The target is a putative hydrolase of subfamily IA, variant 3, from Mesangiospermae, possibly a single domain of the full protein.

Target sequence: MDYCSKRSCNPSSPFDCLLFDLDDTLYSSKLGIAEALRNNIDEFLVEKCGFPENKAPSLRVELFKSYGSSLAGLRALGYDIDADDYHSFVHGRLPYDLIKPDSQLRNLLRSITQRKIIFTNSDRSHAIMALKRLGIEDCFDQIICFETMNPNLSKSASPDEFPCSSQAFSRCHESCSSCCRCRSSPDAVFG

Starting minibinder sequence: MSDDERIEEKKAEVEEFIREIFPDNPNDDFKLSIYERGGVFIVYASLSGFNFSALRLFIRDFFE

All structures and binding changes described here are computational predictions, not measurements.

The first swap is V40I, in the binder's second strand, where Val40 rests against the target's Phe169. In this model, it appears to leave the binder no better or worse at binding. The pose shifts and the slightly larger isoleucine finds no steady contact, so the starting design remains the running best.

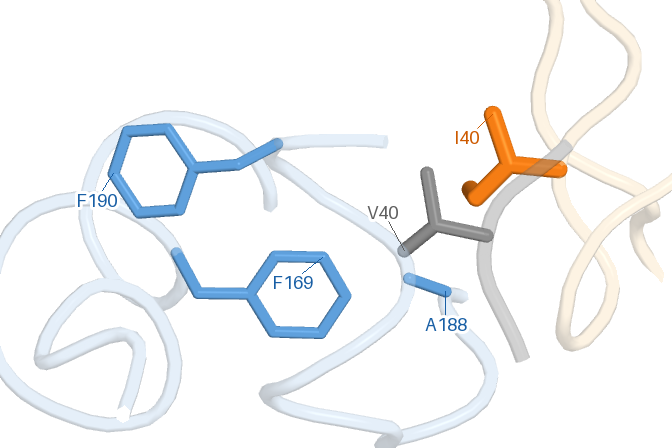
V40I near target Phe169, Ala188 and Phe190, with the old side chain gray, the new one orange and target residues blue. Here and below, any dashes link polar atoms that lie close in one sampled model; the discussion ignores those that don't recur across predictions.

F17V shrinks a residue in the binder's first helix that packs against target Phe15, Leu18 and Gln114. The model suggests that this leaves affinity about where it was. The variant cannot be placed with confidence, however, so this is weak evidence that the ring is dispensable. Phe17 stays.

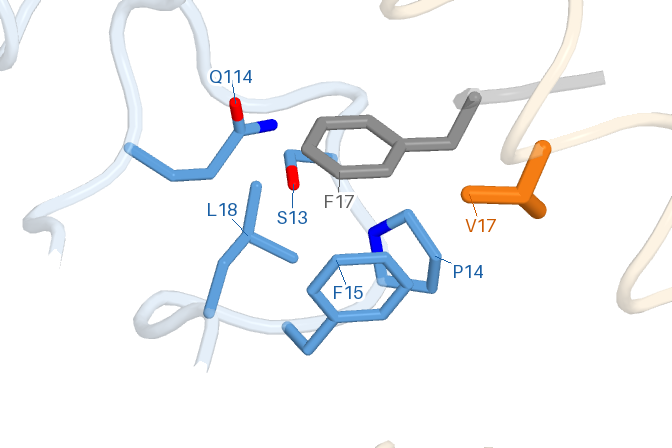
F17V near target Phe15, Leu18 and Gln114.

R60V lies in the binder's third strand, where Arg60 leans on target Phe169. The resulting complex is predicted to bind more tightly, and the variant becomes the running best. Valine keeps the Phe169 contact, while binder Phe17 gains target Pro14 and binder Phe62 gains His173 and Pro186. Binder Ser53 loses its hydrogen bond to target Ser29. A compact, nonpolar side chain that favors strands probably suits this aromatic neighbor better than a long, charged one.

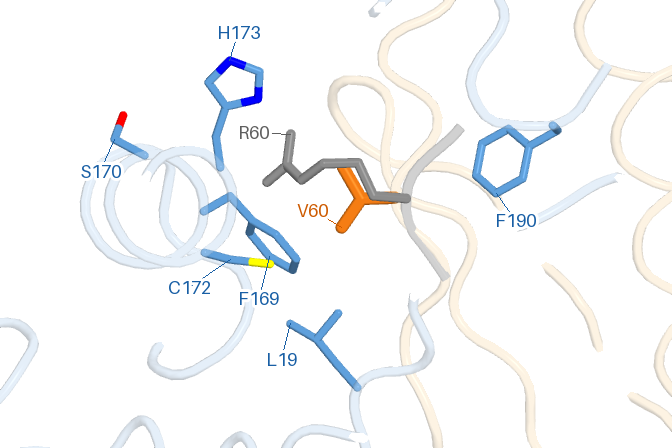
R60V near target Leu19, Phe169 and His173.

F58Y adds a hydroxyl to binder Phe58, which shares a backbone hydrogen bond with target Leu19 and touches Asp21, Cys164 and Phe169. With it in place, the target is modelled as engaged about as well as by the running best. Tyrosine hydrogen-bonds to Asp21 and packs on Val189 and Gly191, and its backbone pairs with Val189 instead of Leu19. Gains and losses may cancel, and the swap is not kept.

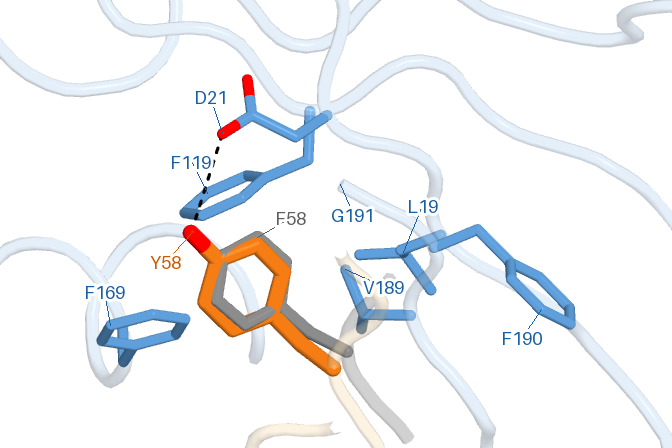
F58Y near target Leu19, Asp21, Val189 and Gly191.

R56K changes a third-strand residue that pairs backbones with target Asp21, forms a salt bridge to it and touches Thr25. The swap appears to leave predicted binding no better or worse. Lysine retains the backbone pairing and packing without the salt bridge, suggesting that the ion pair adds little in this pose. Arg56 stays.

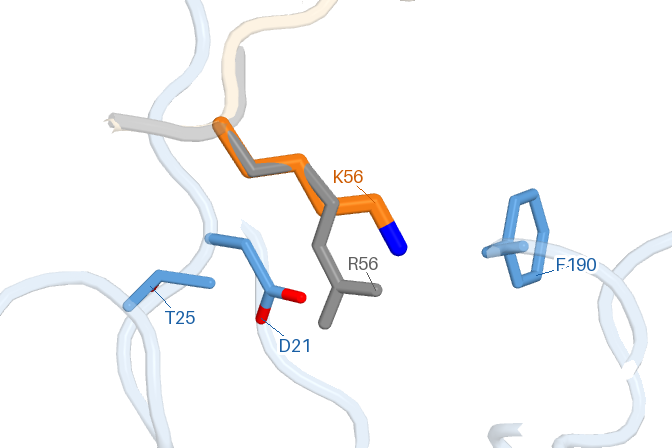
R56K near target Asp21 and Thr25, with the old binder laid onto the new pose.

Next along the strand, L57H replaces a leucine that packs on target Phe20. The model suggests that affinity is far lower than before, and it finds no reliable arrangement for the complex. A polar imidazole is probably costly to bury against this hydrophobic patch, and Leu57 is retained.

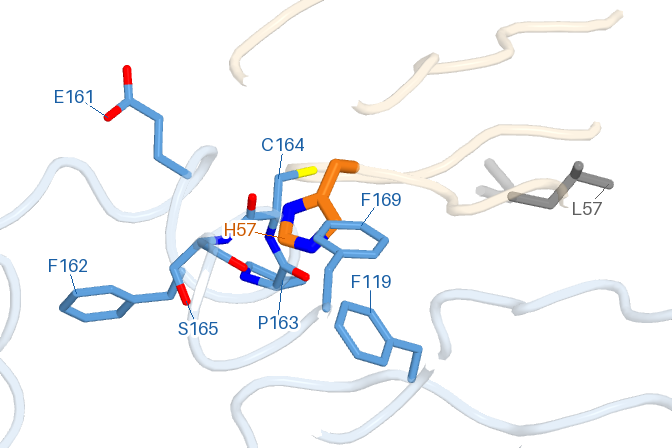
L57H laid onto the earlier pose, near target Phe119, Phe162 and Phe169.

F50I, I59V and V60E arrive together. Binder Phe50, in a loop, covers target Gln104, Leu105 and Leu108, while Ile59 touches target Phe15 and Val60 touches Phe169. This complex is predicted to bind less tightly than the running best, and the set is dropped. Its geometry is uncertain. Two nonpolar side chains shrink and a charge arrives beside an aromatic ring, any of which could be responsible.

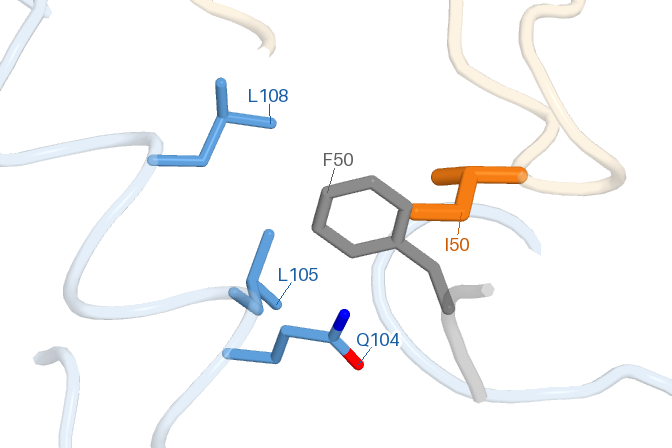
F50I laid onto the earlier pose, near target Gln104, Leu105 and Leu108.

F62M alters the binder's tail, where Phe62 meets target His173 and Pro186. With methionine in place, the target is expected to be engaged about as well as before. The new side chain only grazes the target from Ser185 to Ala188, which suggests that the ring's packing matters little at this stage. Phe62 remains.

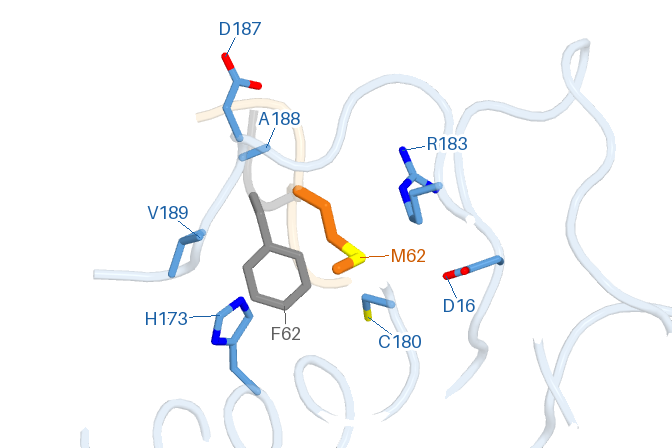
F62M near target His173, Asp187 and Ala188.

Another variant combines E13M, V40I and L57F. Binder Glu13, in the first helix, brushes target Phe15, Val40 rests on Phe169, and Leu57 on Phe20. In this model, the combination appears to leave the binder better at binding, and all three swaps are carried forward. In a shifted pose, Phe57 spans target Leu18 and Phe20, Met13 lightly meets Pro14 and Phe15, and Ile40 has no stable partner. New hydrogen bonds link binder Asn51 to target Asp102, and the backbone at binder Ala54 and Arg56 to target Thr25, although binder Phe17 and Phe62 lose some packing. Fuller coverage of the hydrophobic strand is a plausible cause, but no single swap can be credited.

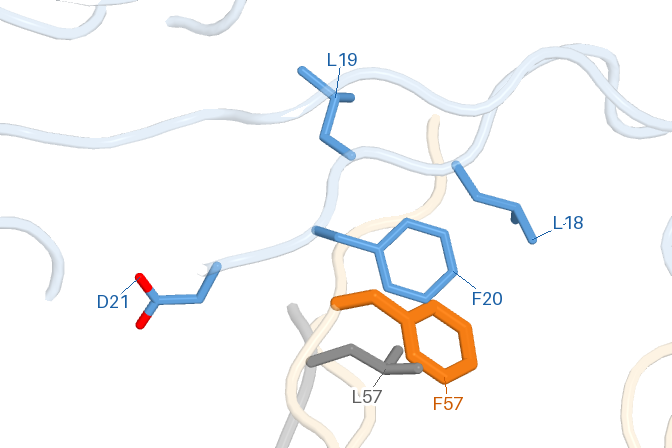
L57F near target Leu18, Leu19 and Phe20.

F50E, N51K and L55I come as a group. Binder Phe50 lies on the target's helix at Gln104, Leu105 and Leu108, Asn51 hydrogen-bonds to target Asp102, and Leu55 packs on Phe20 and Leu26. The model suggests that the group leaves affinity far lower, and it is discarded. No convincing pose emerges. A carboxylate facing leucines is a likely liability, though the other swaps may contribute.

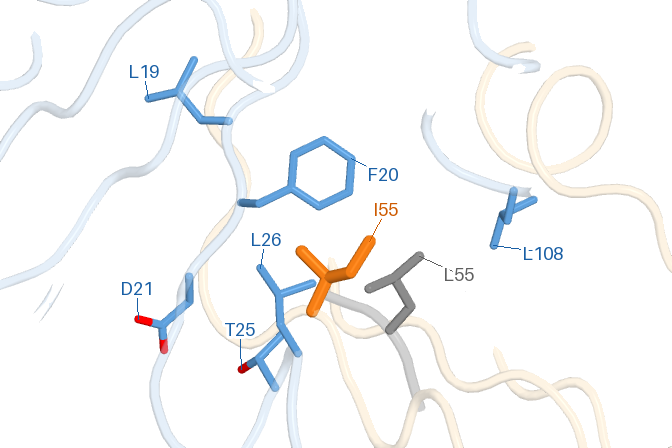
L55I near target Phe20, Thr25 and Leu26.

F58Y returns on the current running best, where binder Phe58 pairs backbones with target Leu19 and packs against it. This time the complex is predicted to bind more tightly, and tyrosine is kept. Its contacts match those of phenylalanine and do not explain the gain. The contrast with the earlier attempt suggests that the value of a swap depends on the surrounding sequence and pose.

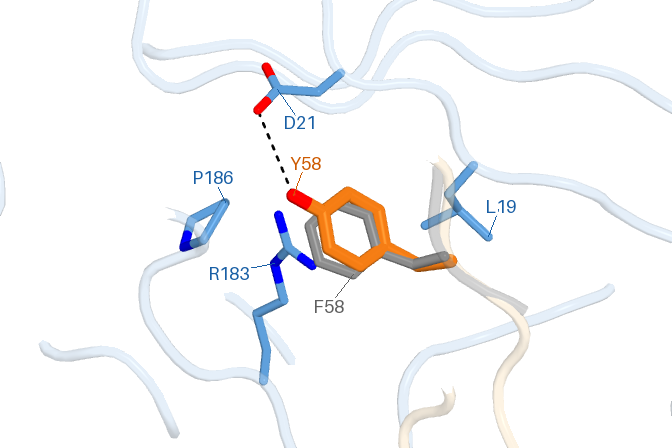
F58Y near target Leu19, Asp21, Arg183 and Pro186.

I40H acts on binder Ile40, which by now packs on target Phe169. With histidine in place, the target is modelled as engaged worse than by the running best, so isoleucine stays. Histidine still reaches Phe169, and binder Phe63 gains target Phe15. The cost may lie in the character of the side chain, since valine and isoleucine are both less polar and better suited to a strand.

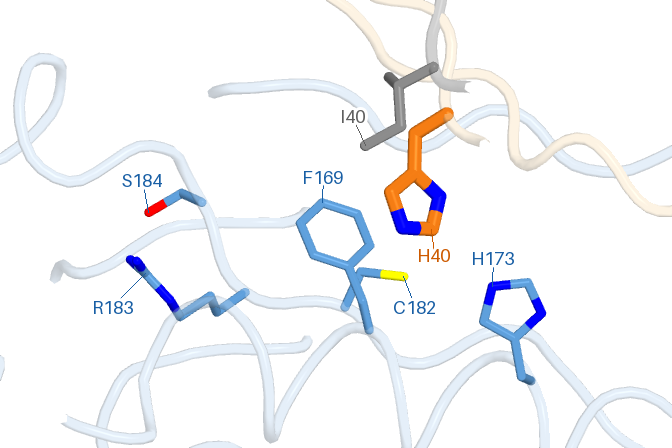
I40H near target Phe169, His173 and Arg183.

N25Y changes a binder loop residue that has no lasting contact with the target. The swap appears to improve predicted binding, giving a new running best. Tyr25 reaches target Leu108 and binder Phe62 picks up target Arg181, while the backbone of binder Gly49 gives up a hydrogen bond to target Gln104. The larger ring probably helps by extending the nonpolar cover over the target's helix.

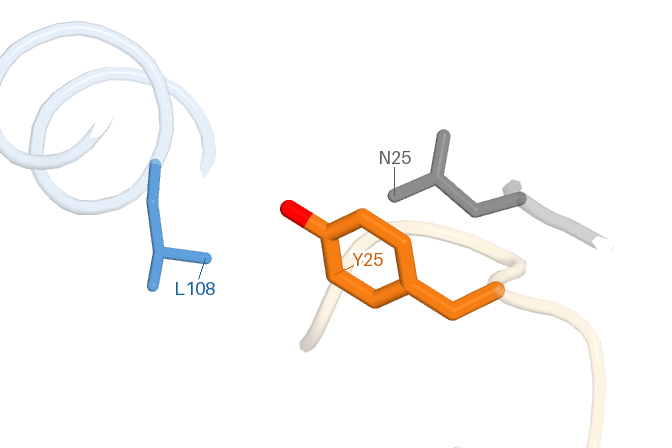
N25Y near target Leu108.

E64A trims the binder's last residue, which lies against target Arg183. The model suggests that affinity stays about where it was. Alanine makes no consistent contact, the pose moves, and binder Phe62 leaves target Arg181 and Cys182. These peripheral contacts seem to count for little, and Glu64 remains.

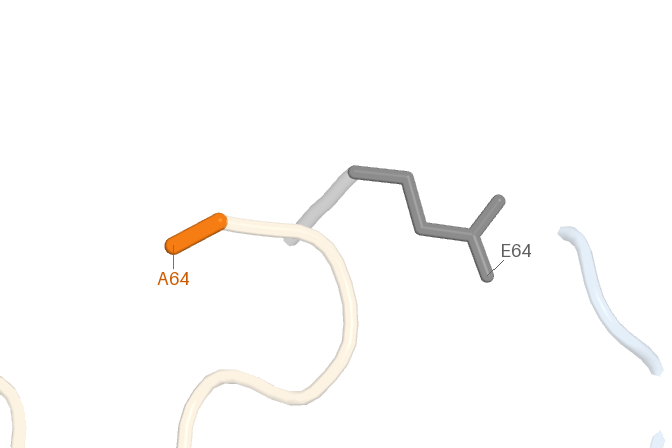
E64A, with the old binder laid onto the new pose and no target residue close enough to be drawn.

D61M, also in the tail, replaces an aspartate that only skims target Ser184. The complex is predicted to bind far less tightly than the running best, and the swap is rejected. The variant has no dependable pose, and so faint an original contact cannot explain the drop. Aspartate may instead help shape the binder's chain as it leaves the strand.

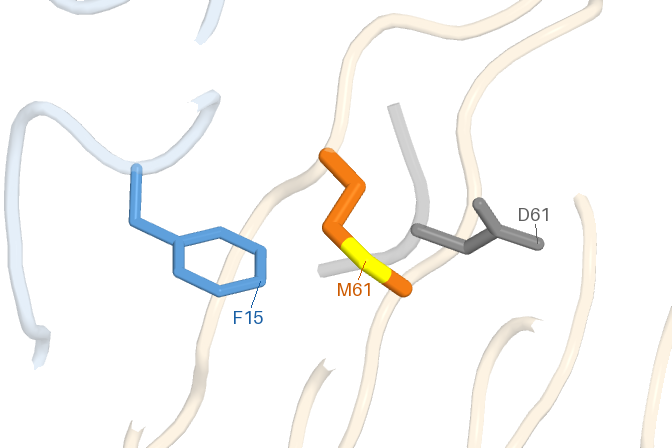
D61M near target Phe15.

F52L concerns a binder loop residue in light contact with target Thr25 and Leu105. With leucine in place, the target is expected to be engaged about as well as before. Leu52 packs on target Leu26 and Leu105 in a shifted pose, but binder Asn51 loses its bond to target Asp102, and binder Phe62 loses Arg181 and Cys182. Closer local packing may be offset by those losses, and Phe52 stays.

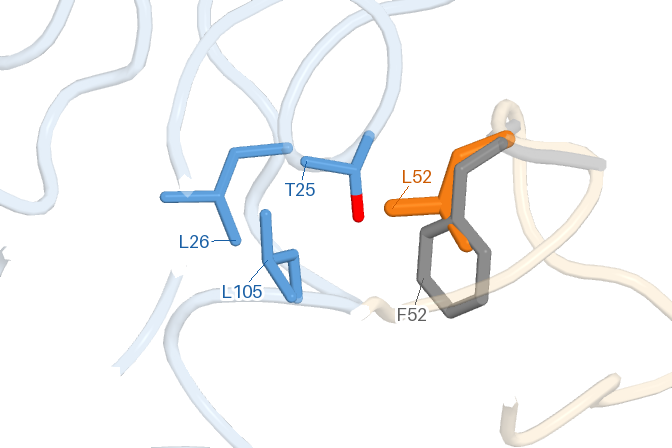
F52L near target Thr25, Leu26 and Leu105.

F50K, N51A and E64N together alter the binder's contacts with target Gln104, Leu105 and Leu108, with Asp102, and with Arg183, respectively. In this model, they appear to leave the binder far worse at binding, and none is kept. The complex cannot be confidently modelled. Since position 64 tolerates alanine, suspicion falls on the charge replacing Phe50 or the lost Asn51 hydrogen bond, though neither is isolated.

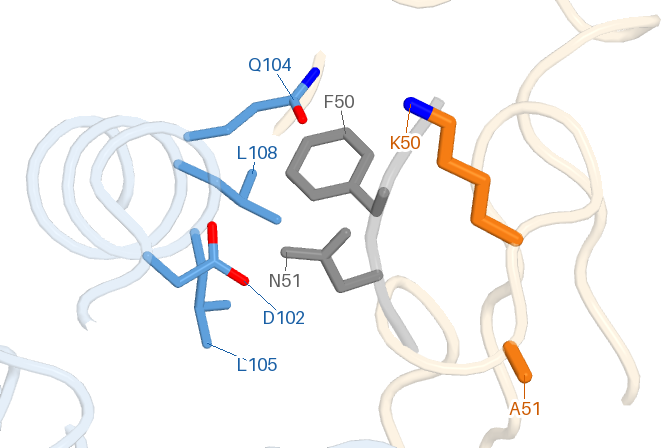
F50K and N51A laid onto the earlier pose, near target Asp102, Gln104, Leu105 and Leu108.

R37L, R56E and Y58R are made together. Binder Arg37, in the first strand, touches target Ala188. Arg56 holds target Asp21 by backbone pairing and a salt bridge, and hydrogen-bonds to Asp23 and Thr25, while Tyr58 pairs with and packs on target Leu19. The model suggests that affinity is far lower than before, and the set is dropped. No trustworthy pose is found. Glutamate could repel the target's aspartates and arginine may sit poorly on Leu19, but the three effects cannot be separated.

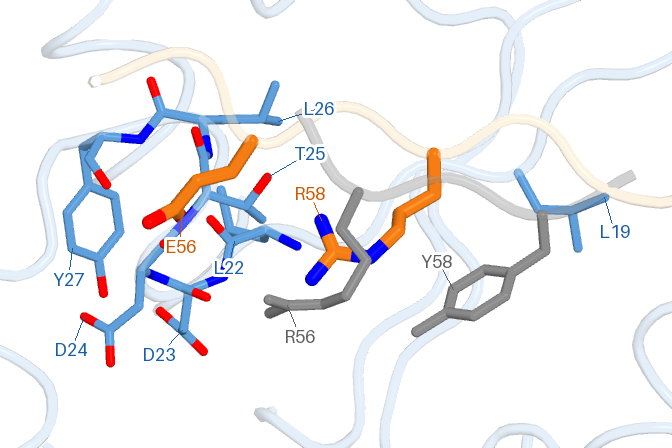
R56E and Y58R laid onto the earlier pose, near target Leu19, Asp23, Asp24 and Thr25.

The best design overall is the N25Y variant, which also carries E13M, V40I, L57F, F58Y and R60V. It has a confidently modelled interface and is predicted to bind far better than the start.

Final minibinder sequence: MSDDERIEEKKAMVEEFIREIFPDYPNDDFKLSIYERGGIFIVYASLSGFNFSALRFYIVDFFE

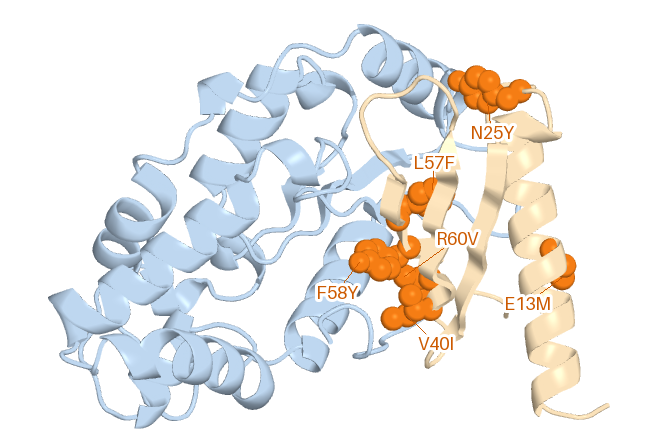
The final complex, with the target pale blue, the binder pale orange and the side chains that differ from the start as orange spheres.

The predictions favor a binder whose third strand pairs with the target's backbone at Leu19 and Asp21, with hydrophobic side chains on either side. Binder position 57 suits leucine or phenylalanine against target Phe20, and position 58 an aromatic ring on Leu19, with tyrosine preferred in the later design. Target Phe169 favors branched nonpolar partners such as binder Ile40 and Val60. Binder position 56 accepts arginine or lysine beside target Asp21.

Around this core, binder Tyr25 and Phe50 cover target Leu108, binder Asn51 bonds to target Asp102, and binder Phe17 and Ile59 meet target Phe15. Positions 52, 62 and 64 tolerate the single swaps tried. The predictions argue against histidine at 40 or 57 and methionine at 61. Replacing Phe50, putting an acid at 56 or 60, or putting arginine at 58 also looks risky, although that evidence comes only from combined swaps.